Designing a minibinder against a Bacteroidota protein-tyrosine-phosphatase

The target is a protein-tyrosine-phosphatase from Bacteroidota.

Target sequence: MASPPKKILLVCLGNICRSPMAEGLLREMAKQRGLRIRTDSAGTGDSHIGQAPDPRAQTEMRRHGIRISDLRARQFTRADFERFDLLLAMDQHNLRDMQRLAPSPELAAKARLMLDWSSDRKGGDVPDPWYGGSEGFGPVHNMLREALETLLDELEHAG

Starting binder: GLSESEREKMEKYEKAYQALVKLGEKYDRKADRIAEERGANREEEVRIMQEAAKEYQEEAKFI

Predicted complex (target, then binder):
């Protein structure tokens, strides 16, 4: 019997830069590995609800063959703790905001930092590339990919 | 409740971001045309995306 898909939510502040990049990466990398993972993303703020990803994020992802242009920003809610098995915050502020909404300590434990899976930046933040030019989006992509490779290795072996 | 100064800053920011969005649409269309051509050239698509990133640098400096 096939296991139900692991459900993973990527969370940042606005849901137009870091978390849609992470969602696109996770979706594509899981597909390439043949892993059954359902992906979504959300934001802890409400400034961009309904908006497509930042064009700089879309361009960076397209450089890597990944389209995220169909994604739309949505609000993170406490119901997400029930809906997903693992919730990955891009930074400490995101994590704290999510945990404030958690219905119980048990559900709060589903929320982790994305870079908890980083080999050399464990427990760190994925920097917010929103302010500035397009220079910050390449490093964000690289940090996310490196951490997601480790996460997917872990999930693959736990199967 | 925003002050008038805060409203002016938000308006300028929104205009800069909308200019960035329009630039992104331009490069998206260019990349789509390349991807749809027979013998689609992945290397050229990447170069177009790199050109876009450089141009975003200019538009985003007001964000």
């Amino acid at each position: 019997m096939a296991s139900p898909p692991k459900k993973i939510l990527l969370v940042c502040l606005g849901n137009i830069c870091r978390s849609p990049m992470a969602e696109g990466l996770l979706r594509e990398m899981a597909k390439q590995r043949g892993l059954r993972i359902r992906t979504d993303s959300a934001g802890t703020g409400d400034s961009h609800i309904g908006q497509a990803p930042d064009p700089r994020a879309q361009t960076e992802m397209r450089r890597h063959g990944i389209r995220i242009s169909d994604l739309r920003a949505r609000q993170f809610t406490r119901a997400d703790f029930e809906r997903f098995d693992l919730l990955l915050a891009m930074d400490q502020h995101n994590l704290r905001d999510m945990q404030r909404l958690a219905p119980s300590p048990e559900l709060a434990a589903k929320a982790r930092l994305m870079l908890d899976w980083s080999s050399d930046r464990k427990g760190g933040d994925v920097p917010d590339p929103w302010y500035g030019g397009s220079e910050g989006f390449g490093p964000v992509h690289n940090m996310l990919r490196e951490a997601l490779e480790t996460l997917l290795d872990e999930l693959e072996h736990a199967g | 409740g925003l002050s008038e100064s805060e409203r002016e800053k938000m308006e300028k920011y929104e205009k800069a971001y909308q200019a960035l969005v329009k630039l992104g649409e331009k490069y998206d269309r260019k990349a789509d045309r390349i991807a749809e051509e027979r013998g689609a050239n992945r290397e050229e698509e990447v170069r177009i995306m790199q050109e876009a990133a450089k141009e975003y640098q200019e538009e985003a400096k007001f964000i």

All structures and binding outcomes here come from computation, and none has been measured in an experiment.

What happens when the starting binder takes the mutations D28R, A53S and A60R? D28 forms a salt bridge with target R62, A53 makes a backbone hydrogen bond to target S134, and A60 rests against target R56.

Result: Predicted affinity falls, and the candidate cannot be placed reliably on the target. The added arginines may repel the target's own, though no mutation is tested separately.

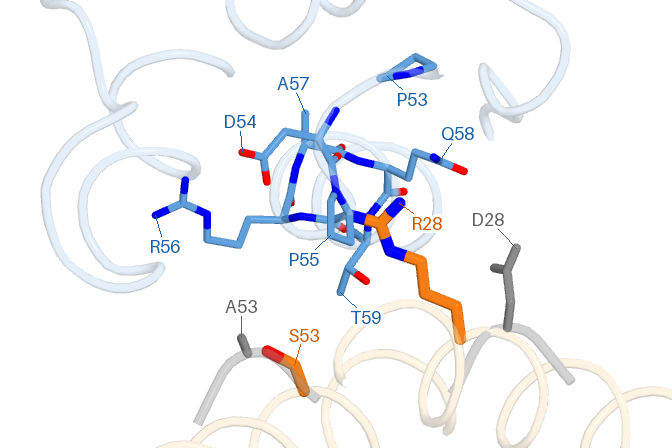
D28R and A53S overlaid on the earlier pose near target P55, R56 and T59, with old side chains gray, new ones orange and target residues blue. Here and below, any dashes link polar atoms that lie close in one sampled model; the discussion ignores those that don't recur across predictions.

How does the starting binder fare with D28W, E45Q and A60H? Both D28 and E45 form salt bridges with target R62, while A60 touches target R56.

Result: Predicted binding is weaker, with no dependable pose. Removing two acidic partners of target R62 is a plausible cause.

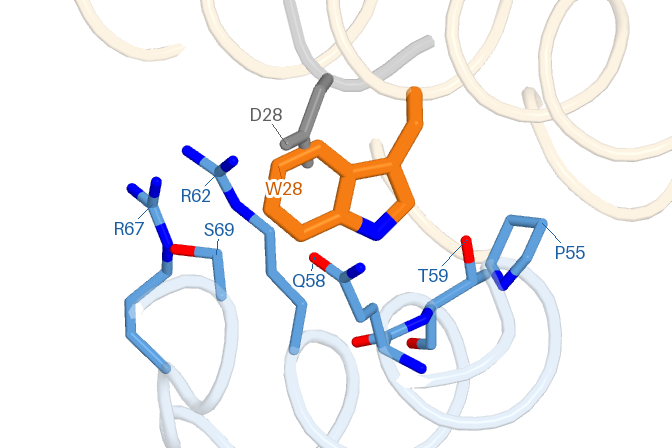
D28W overlaid on the earlier pose near target T59, R62 and R67.

What does A52S do alone? Binder A52, on helix 2, only grazes target T59.

Result: The mutation is predicted to destabilize the complex, and its contacts are uncertain. This position may prefer a very small, nonpolar side chain.

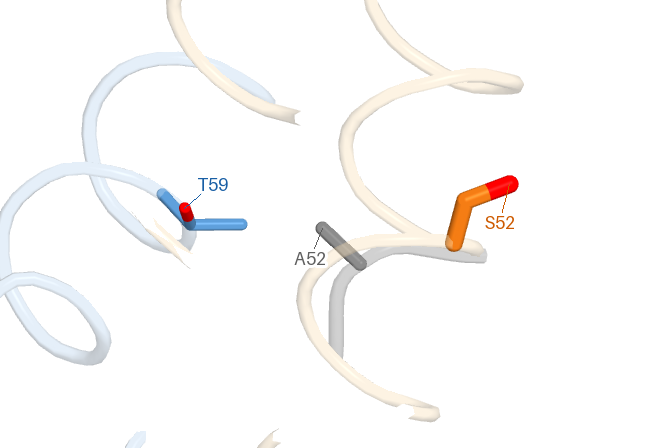
A52S overlaid on the earlier pose beside target T59.

What follows from Q57K? Binder Q57 lies against target G133 and hydrogen bonds to the backbone of target S134.

Result: Predicted affinity decreases, and no clear binding arrangement emerges. Lysine may be a poor substitute for a neutral amide beside this stretch of backbone.

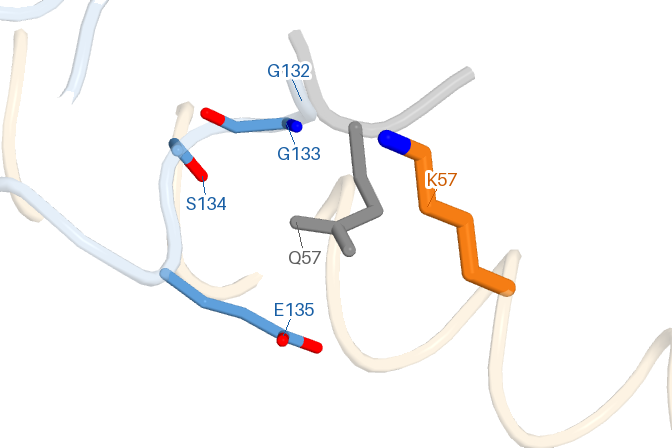
Q57K overlaid on the earlier pose near target G133, S134 and E135.

What about Q57Y, which puts an aromatic ring in place of the same glutamine beside target G133 and S134?

Result: Predicted binding is weaker than for the starting design, and the pose is unresolved. As with lysine, losing the amide's particular fit may matter.

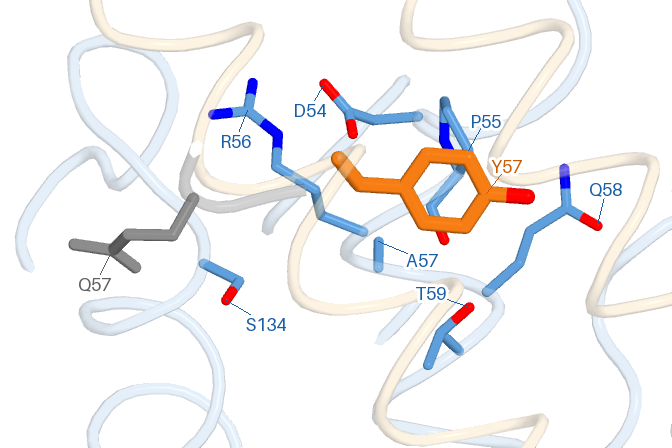
Q57Y overlaid on the earlier pose near target R56, T59 and S134.

How do D32Y, R42Q and Q50A act together? Binder D32 forms salt bridges with target R62 and R67, R42 hydrogen bonds to the backbone of target R62 and R63, and Q50 brushes target R63.

Result: Predicted affinity falls, without a trustworthy model of the complex. Lost polar contacts could explain this, but the mutations' effects cannot be separated.

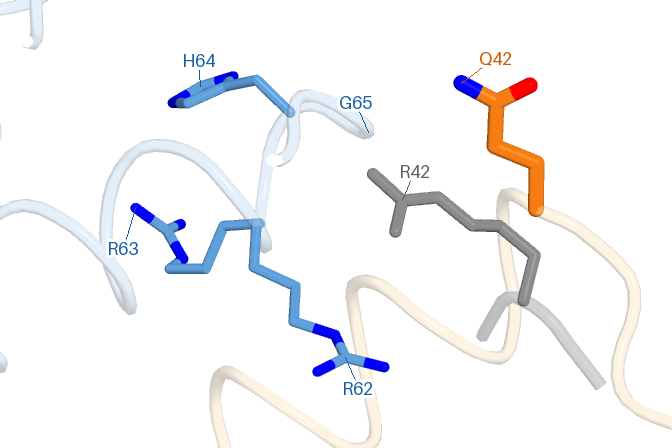
R42Q overlaid on the earlier pose near target R62, R63, H64 and G65.

What does Q50N do? It shortens a binder side chain that lightly touches target R63, while keeping the amide.

Result: The candidate is predicted to bind more weakly, and its placement is uncertain. So faint an original contact does not explain the loss.

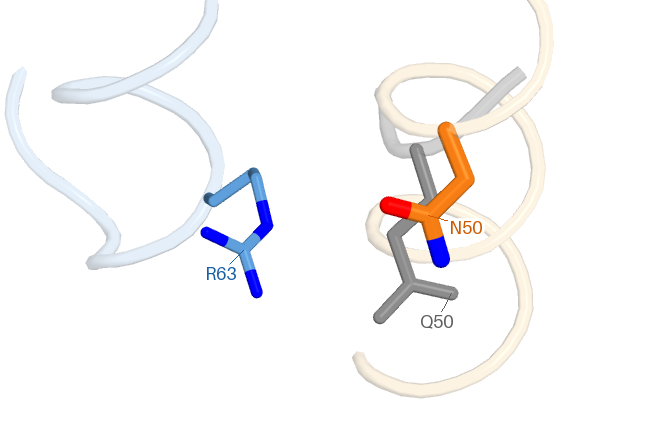
Q50N overlaid on the earlier pose beside target R63.

What comes of D28E, D32A and Q57H? Binder D28 pairs with target R62, D32 with target R62 and R67, and Q57 contacts target G133 and S134.

Result: The combination is predicted to destabilize the complex, leaving no reliable pose. D28E preserves its charge, but losing the acid at 32 or the amide at 57 may be costly.

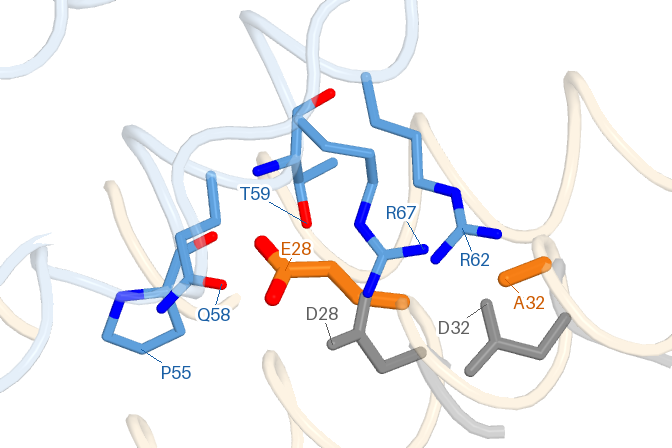
D28E and D32A overlaid on the earlier pose near target R62 and R67.

How does the binder respond to Y13L, M49Q and Q57L? Y13 has no consistent target contact, M49 nestles against target T59, R62 and R63, and Q57 meets target G133 and S134.

Result: Predicted affinity decreases, and the new contacts cannot be assigned. Glutamine may lack methionine's nonpolar fit, and a leucine side chain cannot hydrogen bond.

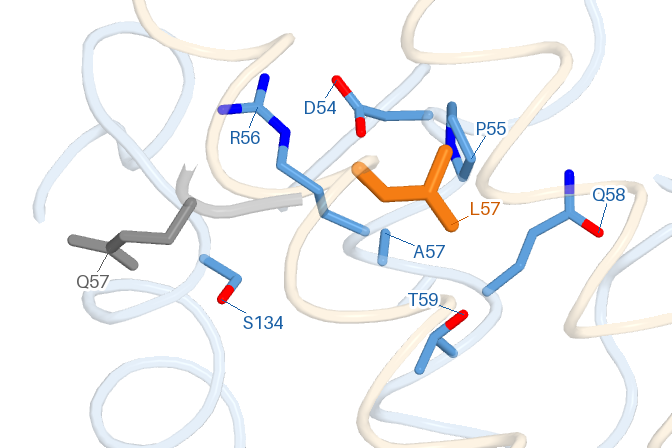
Q57L overlaid on the earlier pose near target R56, T59 and S134.

What is the effect of Y17W, R42S and Y56S? Binder Y17 leans on target P55 and W130, and R42 bonds to the backbone of target R62 and R63. Binder Y56 covers target P55, R56 and T59, hydrogen bonding to the threonine.

Result: Predicted binding is weaker, with the pose in doubt. The serines are probably too short to preserve the old contacts.

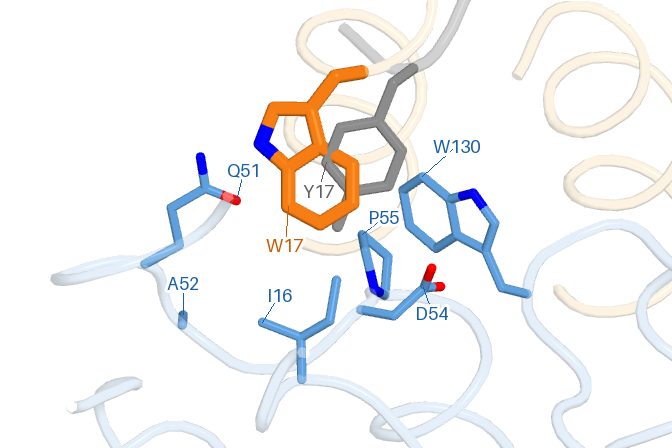
Y17W near target I16, D54, P55 and W130.

What do K12R, L20M and Y56M do to the starting binder? K12 makes no lasting target contact, L20 touches target P55 and R56, and Y56 lies across both and hydrogen bonds to target T59.

Result: Predicted affinity rises sharply, and this becomes the best design so far, with all three mutations carried forward. Binder R12 still lacks a steady partner, and the methionines touch the same target residues as their predecessors, although the hydrogen bond is gone. Flexible, nonpolar side chains may mold better around target P55 and R56, but no single mutation can take the credit.

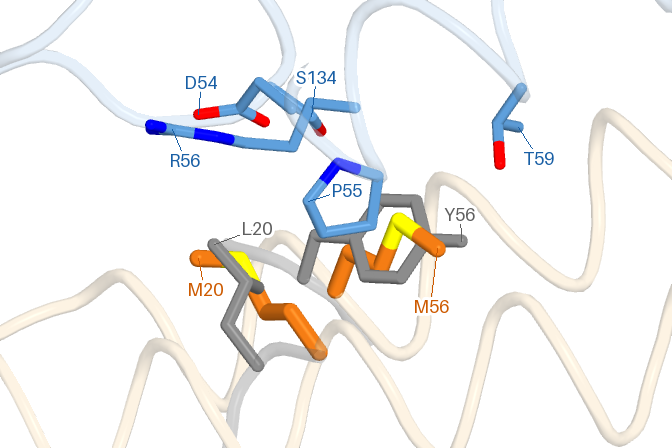
Y56M and L20M near target P55, R56 and T59.

How does Q50I affect this new design? Binder Q50 makes only glancing contact with target R63.

Result: Predicted affinity falls, so the glutamine stays. The binder adopts a different pose, with I50 against target H64 and G65. Since asparagine also fares worse here, glutamine's combination of length and polarity may suit the original arrangement.

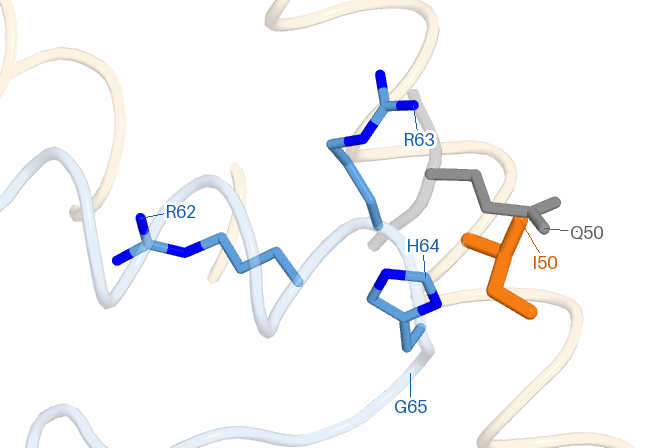
Q50I near target R63, H64 and G65, with the old binder overlaid on the new pose.

What happens with E45P? Binder E45, in helix 2, forms a salt bridge with target R62.

Result: Predicted binding is much weaker, and no convincing pose is found. Proline removes the charge and tends to disrupt helices, and either effect could contribute.

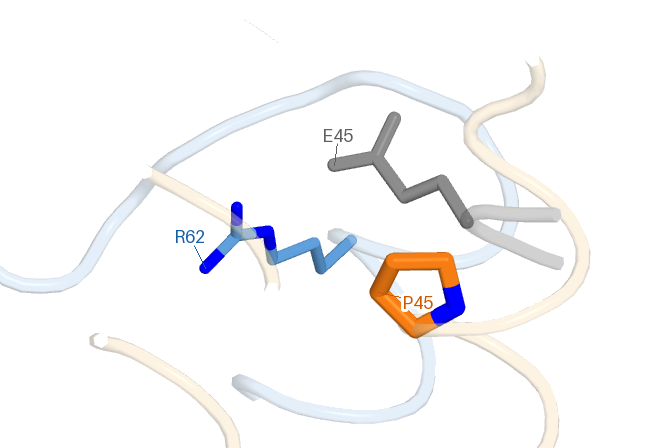
E45P overlaid on the earlier pose beside target R62.

What does Y13R change? In the best design so far, Y13 on helix 1 just reaches target Y131.

Result: Predicted affinity increases, and Y13R is carried forward. The arginine likewise only skims target Y131, while binder E45 gains close packing against target R62. The benefit may be indirect, since the local contacts do not explain it.

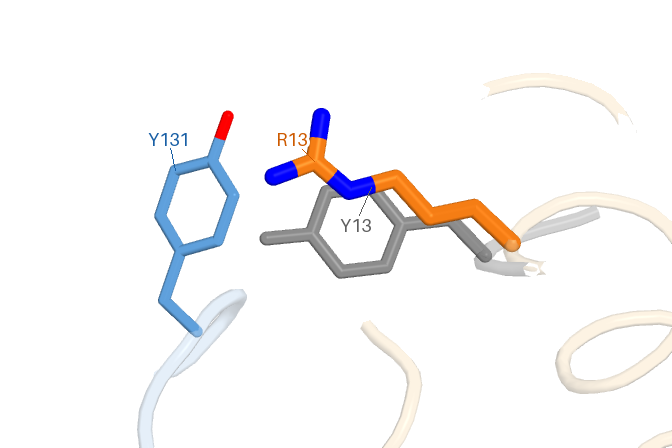
Y13R beside target Y131.

How does D28L fare? Binder D28 now holds target R62 through a salt bridge and a backbone hydrogen bond.

Result: The mutation is predicted to destabilize the complex and is dropped. L28 settles against target P55, Q58 and T59, but binder Y17 loses its packing on target D54 and P55, as does binder M20 on that proline. The new nonpolar contacts apparently cannot make up for these losses and the missing charge pair.

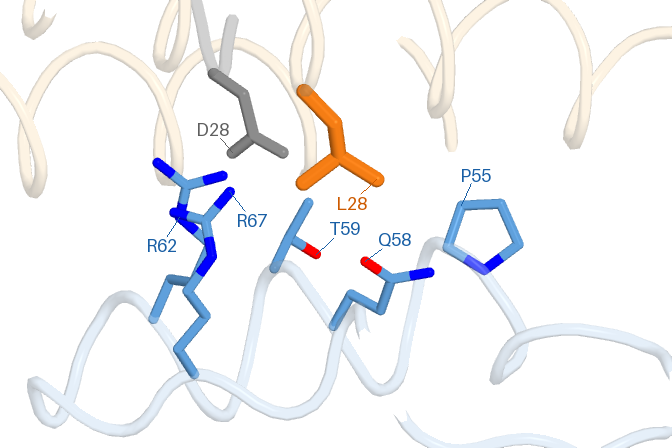
D28L near target P55, Q58, T59 and R62.

What follows from A52H? It places a ring where the binder's alanine lightly touches target T59.

Result: Predicted affinity falls steeply. The pose shifts, and H52 finds no steady partner. Binder Y17 comes away from target D54 and W130, while binder D28 loses its backbone hydrogen bond to target R62 and engages target R67 and S69. Together with A52S, this suggests little tolerance for anything larger than alanine.

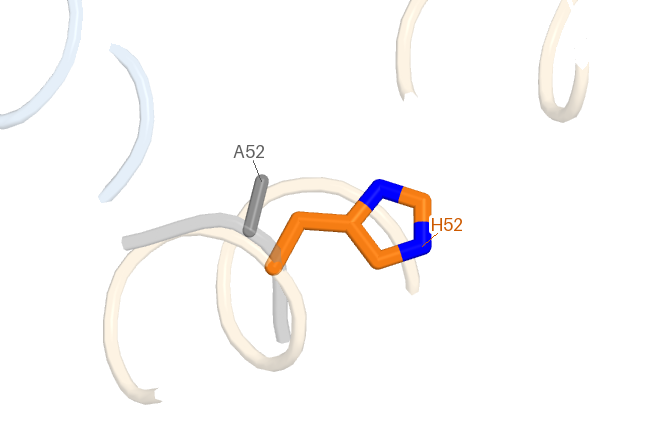
A52H, with the old binder overlaid on the new pose and no target residue close enough to draw.

What does Q57Y do in the best design so far? Here binder Q57 only brushes target S134 and E135.

Result: Predicted binding is far weaker, and the binder's position is unclear. Those light contacts do not account for so large a loss, though the ring may be hard to accommodate.

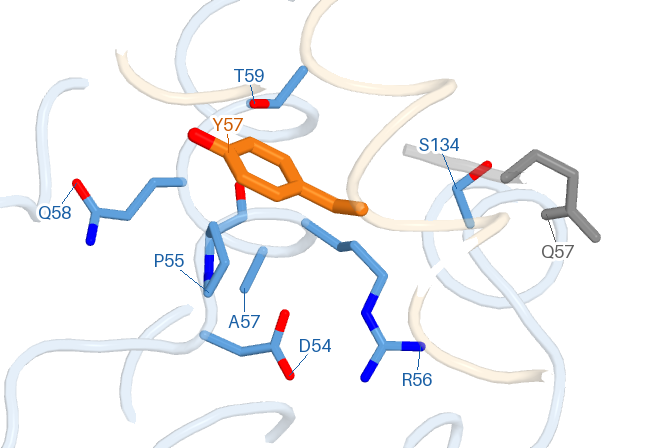
Q57Y overlaid on the earlier pose near target R56, T59 and S134.

How do Y17Q, R42F and E45V combine? Binder Y17 rests on target D54, P55 and W130. R42 bonds to the backbone of target R63 and touches target H64, while E45 lies along target R62 in a salt bridge.

Result: Predicted affinity decreases greatly, and the pose moves. Q17 grazes target P55, F42 grazes target E28 and Q32, and V45 has no stable contact. Binder V21 leaves target P55, binder D32 loses its salt bridge to target R62, and binder D28 trades its backbone bond with that arginine for contacts with target R67. Removing several anchors together probably lets the binder slide.

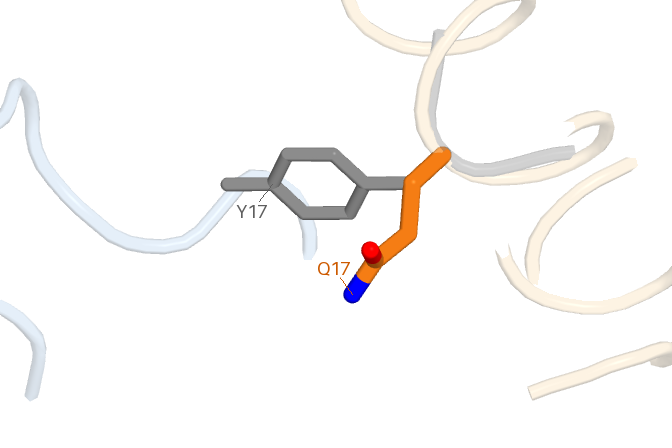
Y17Q, with the old binder overlaid on the new pose and no target residue close enough to draw.

The best design overall carries K12R, Y13R, L20M and Y56M. Its interface is modelled with confidence, and its predicted binding is far stronger than that of the starting binder.

Final binder: GLSESEREKMERREKAYQAMVKLGEKYDRKADRIAEERGANREEEVRIMQEAAKEMQEEAKFI

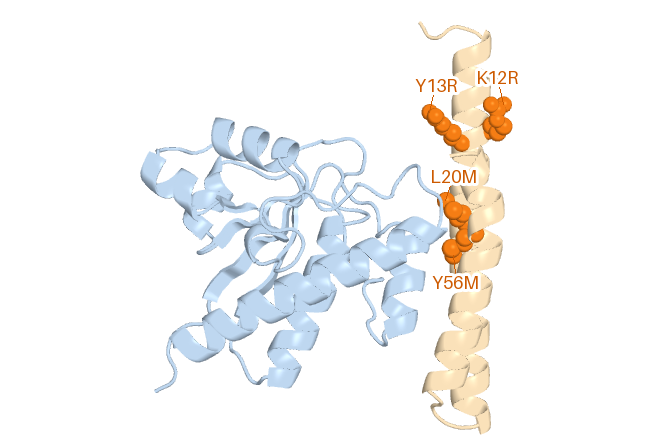
The final complex, with the target pale blue, the binder pale orange and the mutated side chains as orange spheres.

Against this target, the predictions favor acidic side chains around target R62, supplied by binder D28, D32 and E45. Nearby, they favor binder M49 lying across target T59, R62 and R63, and binder R42 reaching the backbone of target R63. They also favor a largely nonpolar cover for target P55, made of binder Y17, M20, V21 and M56, with the tyrosine ring extending to target W130. Support for most of these positions comes from modelled contacts and combined mutations. Binder A53, A60 and I63 complete the interface along target residues 130 to 134.

At the margins, the predictions prefer arginine at binder position 13, alanine at 52, and glutamine at 50 and 57, even where contact is light. They argue against stripping the acids that face target R62, putting proline at binder position 45, enlarging binder A52, or replacing either of those glutamines with the alternatives tried.